# Nanobody design against a Microcystis kinesin light chain

Target, kinesin light chain from Microcystis (possibly a single domain): MYKRSLSLIEQLLQENHPDVATSLNNLAELYKYQGRYAEAEPLYVRAIAIYQERLGENHPHTQTVRQNFMILLSRLSDKEL

Starting nanobody, numbered sequentially along the chain: QVQLQESGGGLVQAGGSLRLSCAASGRTGGTVFMGWFRQAPGKEREFVATILWLSGITYYTDSVKGRFTISRDNAKNTVYLQMNSLKPDDTAVYYCAALGPYNVNYNAPSSYDYWGQGTQVTVSS

Backbone model:
């Protein structure tokens, strides 16, 4: 685990560059693998927002982050409600 | 399909408080944001407040910061809007809305997939 990554995450959440969205998606994927869904949620949301704005809704990066987030949500529909 | 049912609206004097509730039912597992919009007569529906369902992170429009608090009860699939220090300008129909994962623009009404019927809030001077 990268201690610099936590400080960098705080900075990245303030930035609006496509490389930031890539880092947020990668960290969100790690939290999802660990079952830390509440921590992954805002990172996916921010990554999607950045990719949508900068690359567009149909860009492969935007679609990939959406798919990754939807996998997390599908695990919740099996357990919640 | 998600069904949303608002309650708690009414008439109140300026400076007063109201608490709105929105109960969600149906297939809610895909909900990312759940929140509140309002529409005054002759105006477009505008963002008030929303909450990220899993994390509990909240967002507010500037005009309600410090006066309104959104919260959720996971066990009841319910969101609340506590409205304090109400002003006549807060008079509107308040709508509960739920947003899925495709469009994360939480402050745009067009992003939200599901809507309640609305509850009237009237603030008299």
């Amino acid at each position: 685990m990268y201690k610099r990554s936590l400080s960098l995450i705080e900075q990245l959440l303030q930035e609006n560059h496509p490389d930031v969205a890539t880092s947020l998606n990668n960290l969100a994927e790690l939290y999802k693998y660990q079952g830390r869904y509440a921590e992954a949620e805002p990172l996916y949301v921010r990554a999607i927002a950045i990719y949508q704005e900068r690359l567009g809704e149909n860009h492969p990066h935007t679609q990939t982050v959406r798919q990754n987030f939807m996998i997390l949500l599908s695990r919740l529909s099996d357990k919640e409600l | 399909q998600v069904q949303l049912q608002e309650s708690g609206g009414g008439l109140v004097q300026a400076g007063g408080s109201l608490r709105l509730s929105c109960a969600a039912s149906g297939r809610t597992g895909g909900t990312v944001f759940m929140g509140w919009f309002r529409q005054a007569p002759g105006k477009e529906r505008e963002f008030v407040a929303t909450i990220l369902w899993l994390s509990g992170i909240t967002y507010y429009t500037d005009s309600v910061k410090g006066r309104f608090t959104i919260s959720r009860d996971n066990a009841k699939n319910t969101v609340y809007l506590q409205m304090n220090s109400l002003k006549p300008d807060d008079t509107a129909v308040y709508y509960c809305a739920a947003l899925g994962p495709y469009n994360v623009n939480y402050n745009a009404p067009s992003s939200y997939d599901y809507w309640g019927q609305g509850t009237q809030v009237t603030v008299s001077s």

All structures and changes in binding described here are computed predictions, not measurements.

## 1. Binder positions 29, 32 and 54

With Gly29→Trp, Val32→Met and Leu54→Lys, predicted binding is sharply reduced. In the starting design, Gly29 and Val32 of CDR1 graze target Leu73 and Ser77 and rest on target Phe69, respectively. Leu54 of CDR2 packs against target Tyr37, Ala38, Glu41 and Leu76. Putting a charge into that largely hydrophobic patch may be costly, but the variant cannot be placed reliably, so the cause is uncertain.

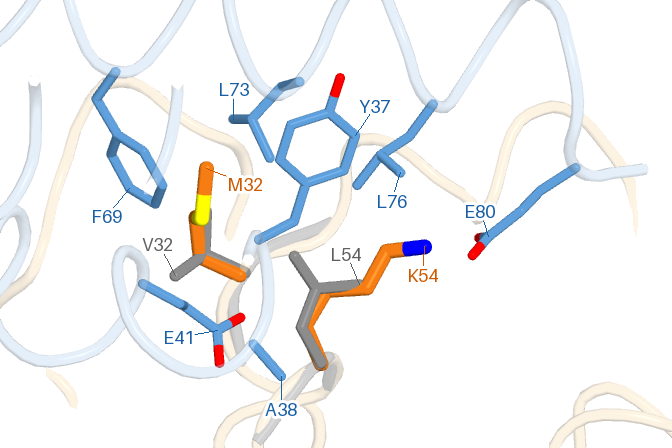
Leu54→Lys and Val32→Met, overlaid on the earlier pose near target Tyr37, Glu41, Phe69 and Leu76, with old side chains gray, new ones orange and target residues blue. The close-ups each come from a single predicted structure, whose polar contacts are dashed; only those that persist from model to model count as bonds in the text.

## 2. Binder positions 54 and 55

Leu54→Tyr with Ser55→Ile ranks far lower than the starting design. Both original residues hydrogen-bond to target Glu41 through their backbones, and Ser55 adds a side-chain bond. Two bulkier residues might crowd this part of CDR2, though no dependable pose emerges to show it.

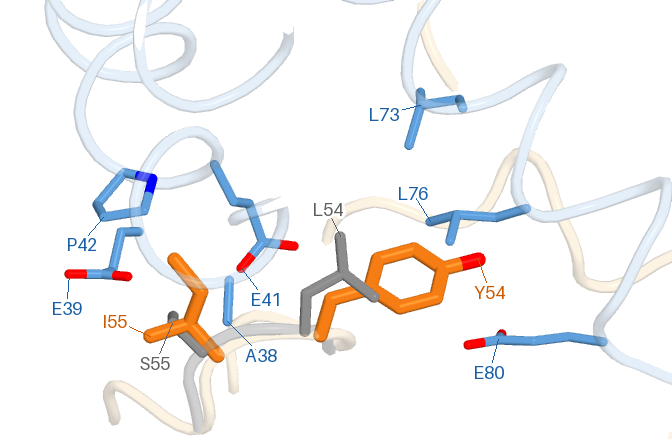
Leu54→Tyr and Ser55→Ile, overlaid on the earlier pose near target Ala38, Glu41 and Pro42.

## 3. Binder positions 54 and 100

Leu54→Ile and Gly100→Leu leave predicted binding essentially unchanged. Ile54 keeps leucine's packing partners and the backbone bond to target Glu41, suggesting that a similarly sized aliphatic residue fits here. Position 100 in CDR3 has no lasting target contact either way. Neither edit is kept.

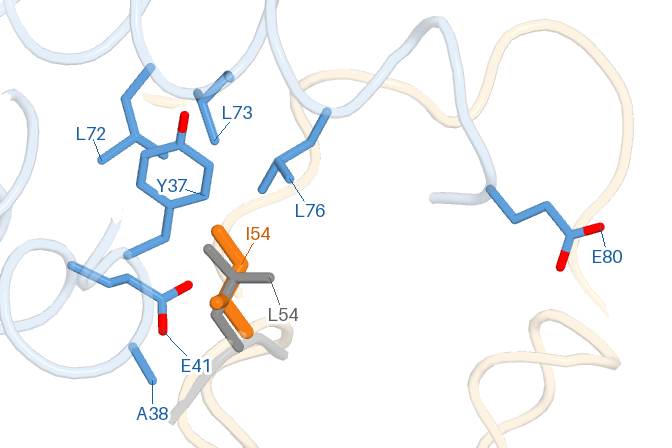
Leu54→Ile among target Tyr37, Ala38, Glu41 and Leu76.

## 4. Binder positions 32, 57 and 102

Val32→His, Ile57→Tyr and Tyr102→His together are expected to hurt badly. His32 loses valine's contact with target Phe69, as does the binder's unedited Pro101. His102 gives up tyrosine's packing and backbone bond to target Arg66 and only brushes Met70. In CDR2, Tyr57 keeps target Pro42 and adds Leu13, but this apparently cannot offset the losses along the Arg66–Phe69 helix.

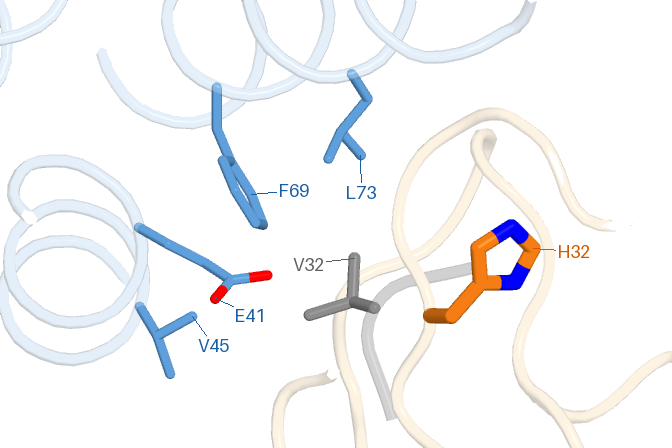
Val32→His with target Val45, Phe69 and Leu73.

## 5. Binder positions 28, 52 and 105

The variant with Thr28→Ile, Leu52→Asn and Asn105→His is predicted to bind much worse. Of the replaced residues, only Leu52 in CDR2 has substantial contacts, packing on target Glu41 and Pro42. A smaller, polar side chain there is a plausible cause, but the edits come together and the pose is unreliable.

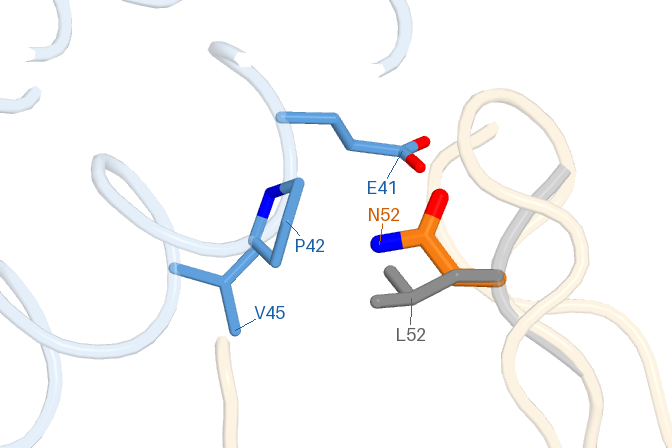
Leu52→Asn, overlaid on the earlier pose beside target Glu41, Pro42 and Val45.

## 6. Binder position 28

Thr28→Tyr ranks about level with the starting design. The ring reaches from CDR1 to target Glu80, where threonine has no lasting contact, while binder Tyr102 stops packing on target Arg66. The gain and loss may cancel, and the edit is dropped.

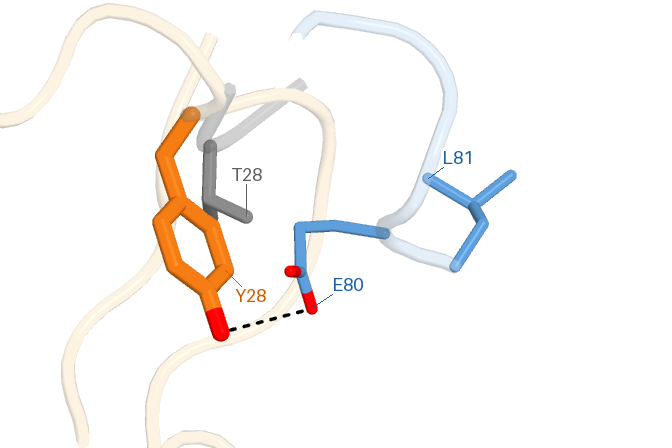
Thr28→Tyr near target Glu80 and Leu81.

## 7. Binder positions 30 and 53

Predicted binding is improved by Gly30→Met and Trp53→Lys. Gly30 in CDR1 only skims target Leu73, whereas methionine's flexible, nonpolar side chain lies across Met70, Leu73 and Ser74. In CDR2, Trp53 hardly meets target Glu41; Lys53 makes a backbone hydrogen bond to it and a salt bridge with Asp78. Either change could contribute, and both enter the new running best.

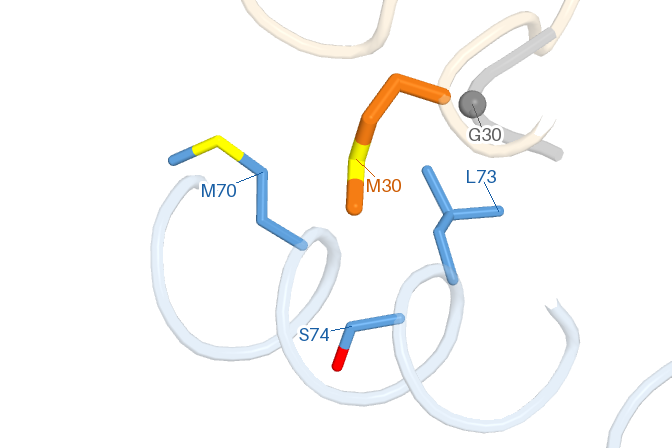
Gly30→Met against target Met70, Leu73 and Ser74.

## 8. Binder positions 27 and 52

Arg27→Asp plus Leu52→Lys ranks far below the running best. Arg27 in CDR1 has only a glancing contact with target Lys79, while Leu52 packs on target Glu41 and Pro42. Lysine might seem a match for that glutamate, but nonpolar packing may matter more here. Without a trustworthy pose, this remains an inference.

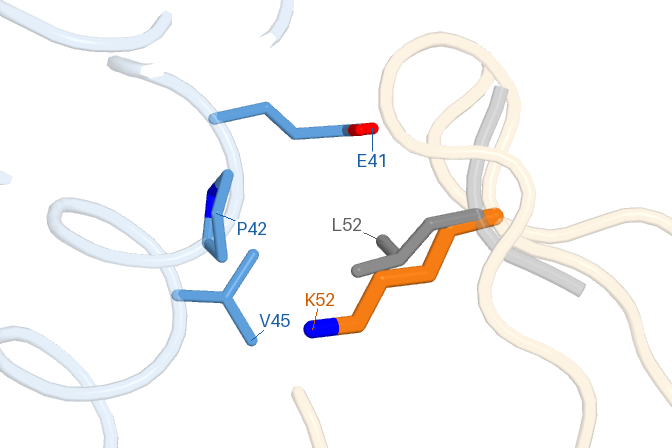
Leu52→Lys near target Glu41, Pro42 and Val45.

## 9. Binder positions 29, 54 and 55

Combining Gly29→Gln, Leu54→Asn and Ser55→Met greatly reduces predicted binding. Again the variant has no well-defined pose. Asparagine would offer little nonpolar surface to target Tyr37, Ala38 and Leu76, and methionine would add bulk beside Glu41, but the effects cannot be separated.

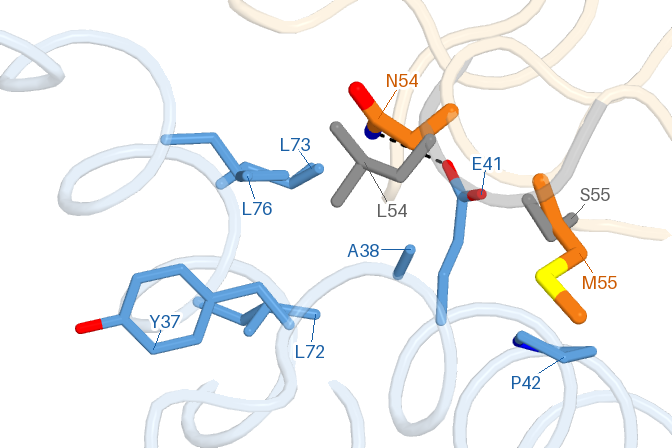
Leu54→Asn and Ser55→Met near target Tyr37, Ala38, Glu41 and Leu76.

## 10. Binder position 29

Gly29→Arg is expected to help, and becomes part of the running best. Glycine makes only light contact around the loop that follows the target's Leu73 helix. Arginine packs on target Ser74, Leu76 and Asp78, hydrogen-bonds to the backbones of Ser74 and Leu76, and engages Asp78 through both a salt bridge and a backbone bond. A long, positive hydrogen-bond donor suits a helix end with exposed carbonyls and a nearby acid. Binder Thr28 also gains bonds to target Asp78, and binder Lys53 now packs on target Leu81.

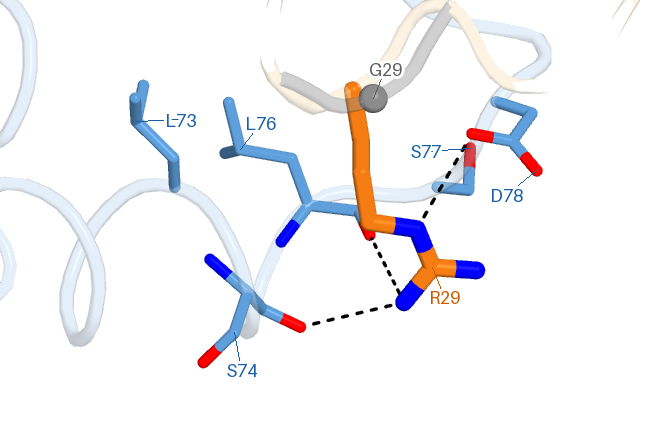
Gly29→Arg beside target Ser74, Leu76 and Asp78.

## 11. Binder positions 55, 105 and 111

Predicted binding hardly moves with Ser55→Ala, Asn105→Thr and Ser111→Gly. Ala55 loses the side-chain bond to target Glu41 but retains the backbone bond and packing on Pro42. In CDR3, position 105 loses a faint contact with target Gln52, and position 111 has no steady partner before or after. The running best stays.

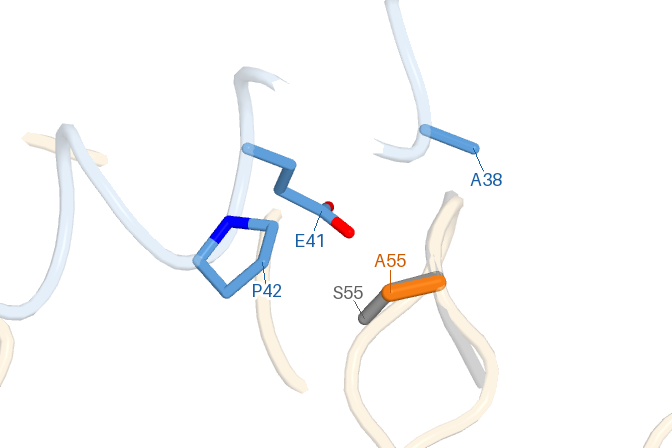
Ser55→Ala with target Ala38, Glu41 and Pro42.

## 12. Binder positions 29, 52 and 53

Arg29→Ser, Leu52→Gln and Lys53→Trp give a design that ranks much lower. Ser29 packs only on target Ser77; arginine's network is gone, along with binder Thr28's bonds to target Asp78. Gln52 of the binder merely brushes the surface leucine packs against, and Trp53 loses the backbone bond to target Glu41 and the contact with Leu81. Losses in both CDR1 and CDR2 probably add up.

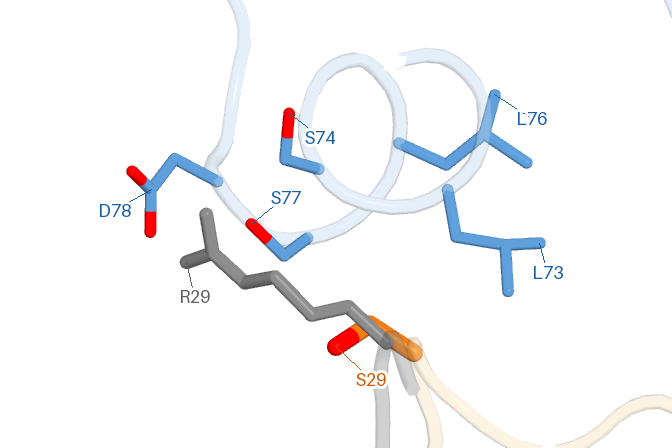
Arg29→Ser near target Ser74, Leu76, Ser77 and Asp78.

## 13. Binder positions 30, 53 and 102

With Met30→Leu, Lys53→Trp and Tyr102→Phe, the nanobody is predicted to bind worse. Leu30 packs on target Met70 and Leu73 rather than Leu73 and Ser74. Phe102 keeps its backbone bond to target Arg66 but no longer packs on it, and Trp53 again loses the bond to Glu41. Binder Thr28 and Arg29 also lose bonds to target Asp78 and Ser74, so some of the cost may be indirect.

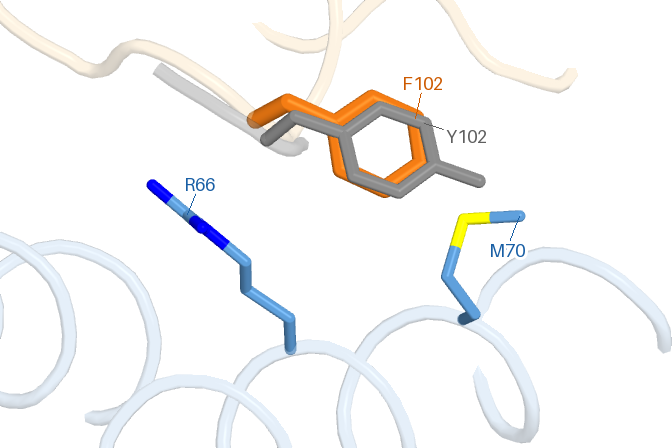
Tyr102→Phe beside target Arg66 and Met70.

## 14. Binder positions 105 and 111

Asn105→Thr and Ser111→Gly leave the ranking about where it is. Threonine, like asparagine, only grazes target Gln52, and position 111 still has no lasting contact. Such peripheral positions seem to tolerate these swaps, which are not carried forward.

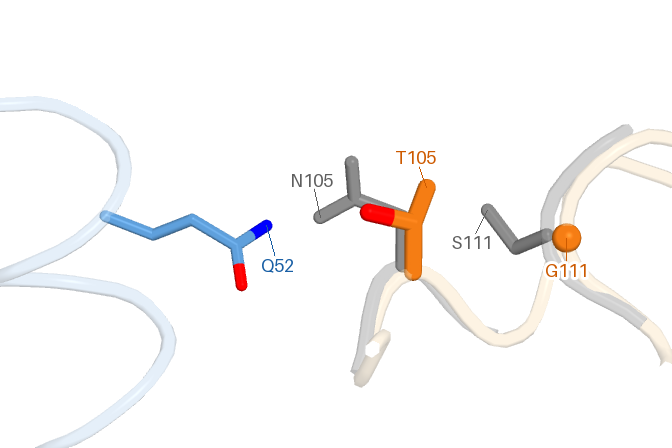
Asn105→Thr and Ser111→Gly, shown with target Gln52.

## 15. Binder position 55

On its own, Ser55→Ala leaves predicted binding about the same. The backbone bond to target Glu41 and the packing on Pro42 persist, so serine's hydroxyl appears dispensable despite its hydrogen bond. The running best keeps serine.

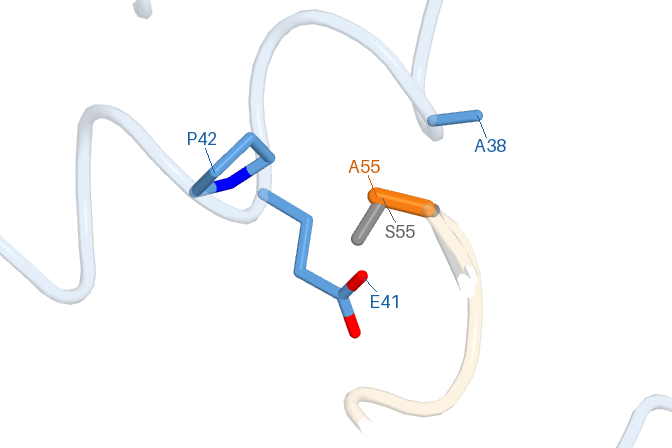
Ser55→Ala next to target Glu41 and Pro42.

## 16. Binder positions 30, 53 and 105

Predicted binding is reduced by Met30→Ser, Lys53→Trp and Asn105→Ile. Serine is too short to cover target Leu73 and Ser74, Trp53 barely reaches target Glu41, and Ile105 remains marginal at target Gln52. Binder Thr28 and Arg29 lose the same bonds as in step 13. Every return to Trp53 ranks lower, which suggests lysine is useful, although it is never tested alone.

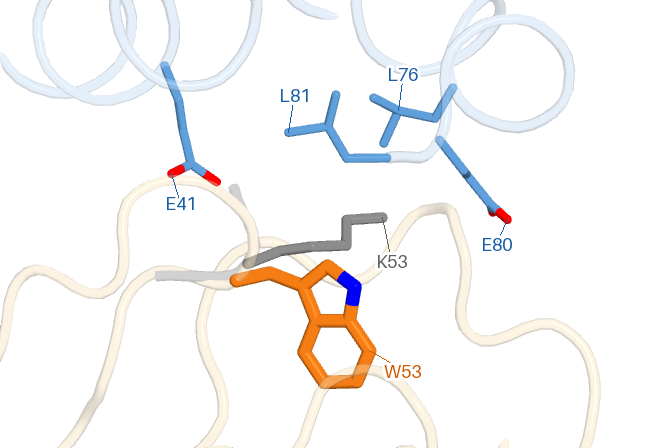
Lys53→Trp near target Glu41, Leu76 and Leu81.

## 17. Binder positions 52 and 105

Leu52→Ile with Asn105→Asp is expected to hurt. Ile52 keeps target Glu41 but loses Pro42, and neighbouring binder Lys53 loses its backbone bond to Glu41. Asp105 loses a slight contact with target Gln52. Branching closer to the backbone may make isoleucine a poorer fit at 52, though the new negative charge could also matter.

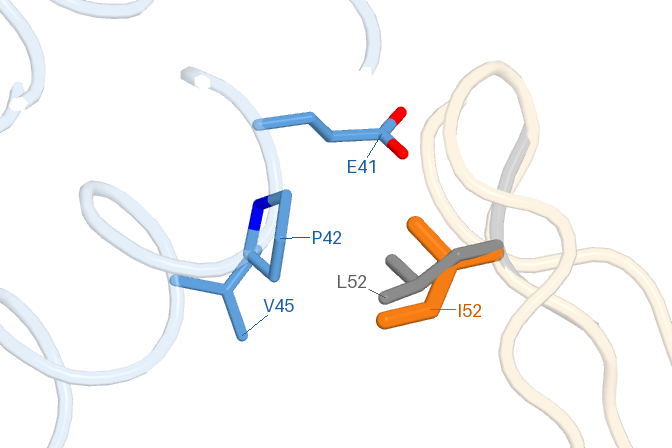
Leu52→Ile with target Glu41, Pro42 and Val45.

## 18. Binder positions 55, 100 and 105

Ser55→Ala, Gly100→Leu and Asn105→Thr together rank higher, and all are kept. Ala55 holds its backbone bond to target Glu41, while Thr105 now hydrogen-bonds to target Gln52. Binder Val104 and Pro101 gain backbone bonds to target Gln52 and Arg66, respectively. Leu100 has no steady target contact, but replacing a flexible glycine may settle CDR3. Each edit has appeared earlier in a variant with no clear effect, so the benefit seems to depend on the combination.

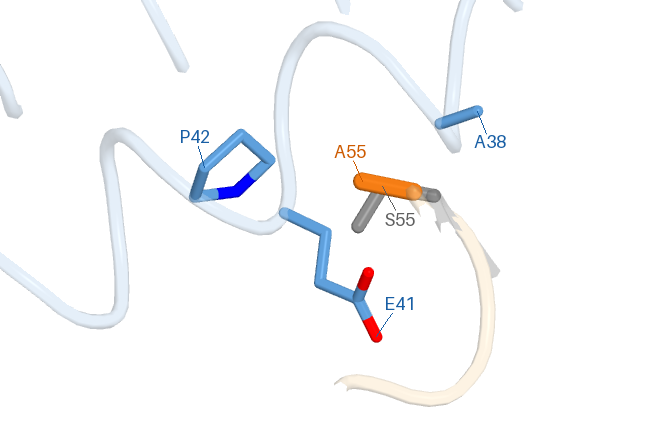
Ser55→Ala alongside target Ala38, Glu41 and Pro42.

## The best design and what the target favors

The design from step 18 is the best overall. It carries Gly29→Arg, Gly30→Met, Trp53→Lys, Ser55→Ala, Gly100→Leu and Asn105→Thr, has a confidently modelled interface, and is predicted to bind far better than the starting nanobody.

Final sequence: QVQLQESGGGLVQAGGSLRLSCAASGRTRMTVFMGWFRQAPGKEREFVATILKLAGITYYTDSVKGRFTISRDNAKNTVYLQMNSLKPDDTAVYYCAALLPYNVTYNAPSSYDYWGQGTQVTVSS

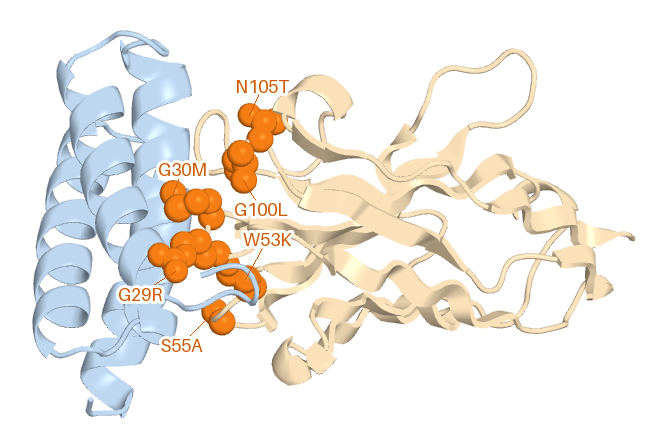
The final complex, with the target pale blue, the binder pale orange and side chains that differ from the start as orange spheres.

The predictions favor nonpolar coverage of the target's helices, edged with hydrogen bonds. In CDR1, the clearest single gain is Arg29, which reaches the target's helix end and Asp78. Met30 covers target Met70 and Leu73, while Val32 and Phe33 meet target Phe69 and Val45.

In CDR2, they favor leucine at 52 on target Glu41 and Pro42, leucine or isoleucine at 54 against target Tyr37, Ala38 and Leu76, and a small residue at 55. The backbones at 54 and 55 bond to Glu41, and binder Ile57 rests on Pro42. Lysine appears preferable to tryptophan at 53, though it is not among the final design's main contacts.

In CDR3, Pro101 and Tyr102 pack on the helix bearing target Met70 and bond to Arg66, and Val104 covers target Val45, Ile48 and Ala49. Polar Asn103 and Thr105 bond to target Gln52, with Leu100 possibly supporting the loop.

The predictions argue against polar or charged residues at 52 and 54, bulk at 54 and 55, histidines at 32 and 102, and short side chains at 29 and 30. Most of these cautions rest on combined edits, so they are less certain than the preference for Arg29.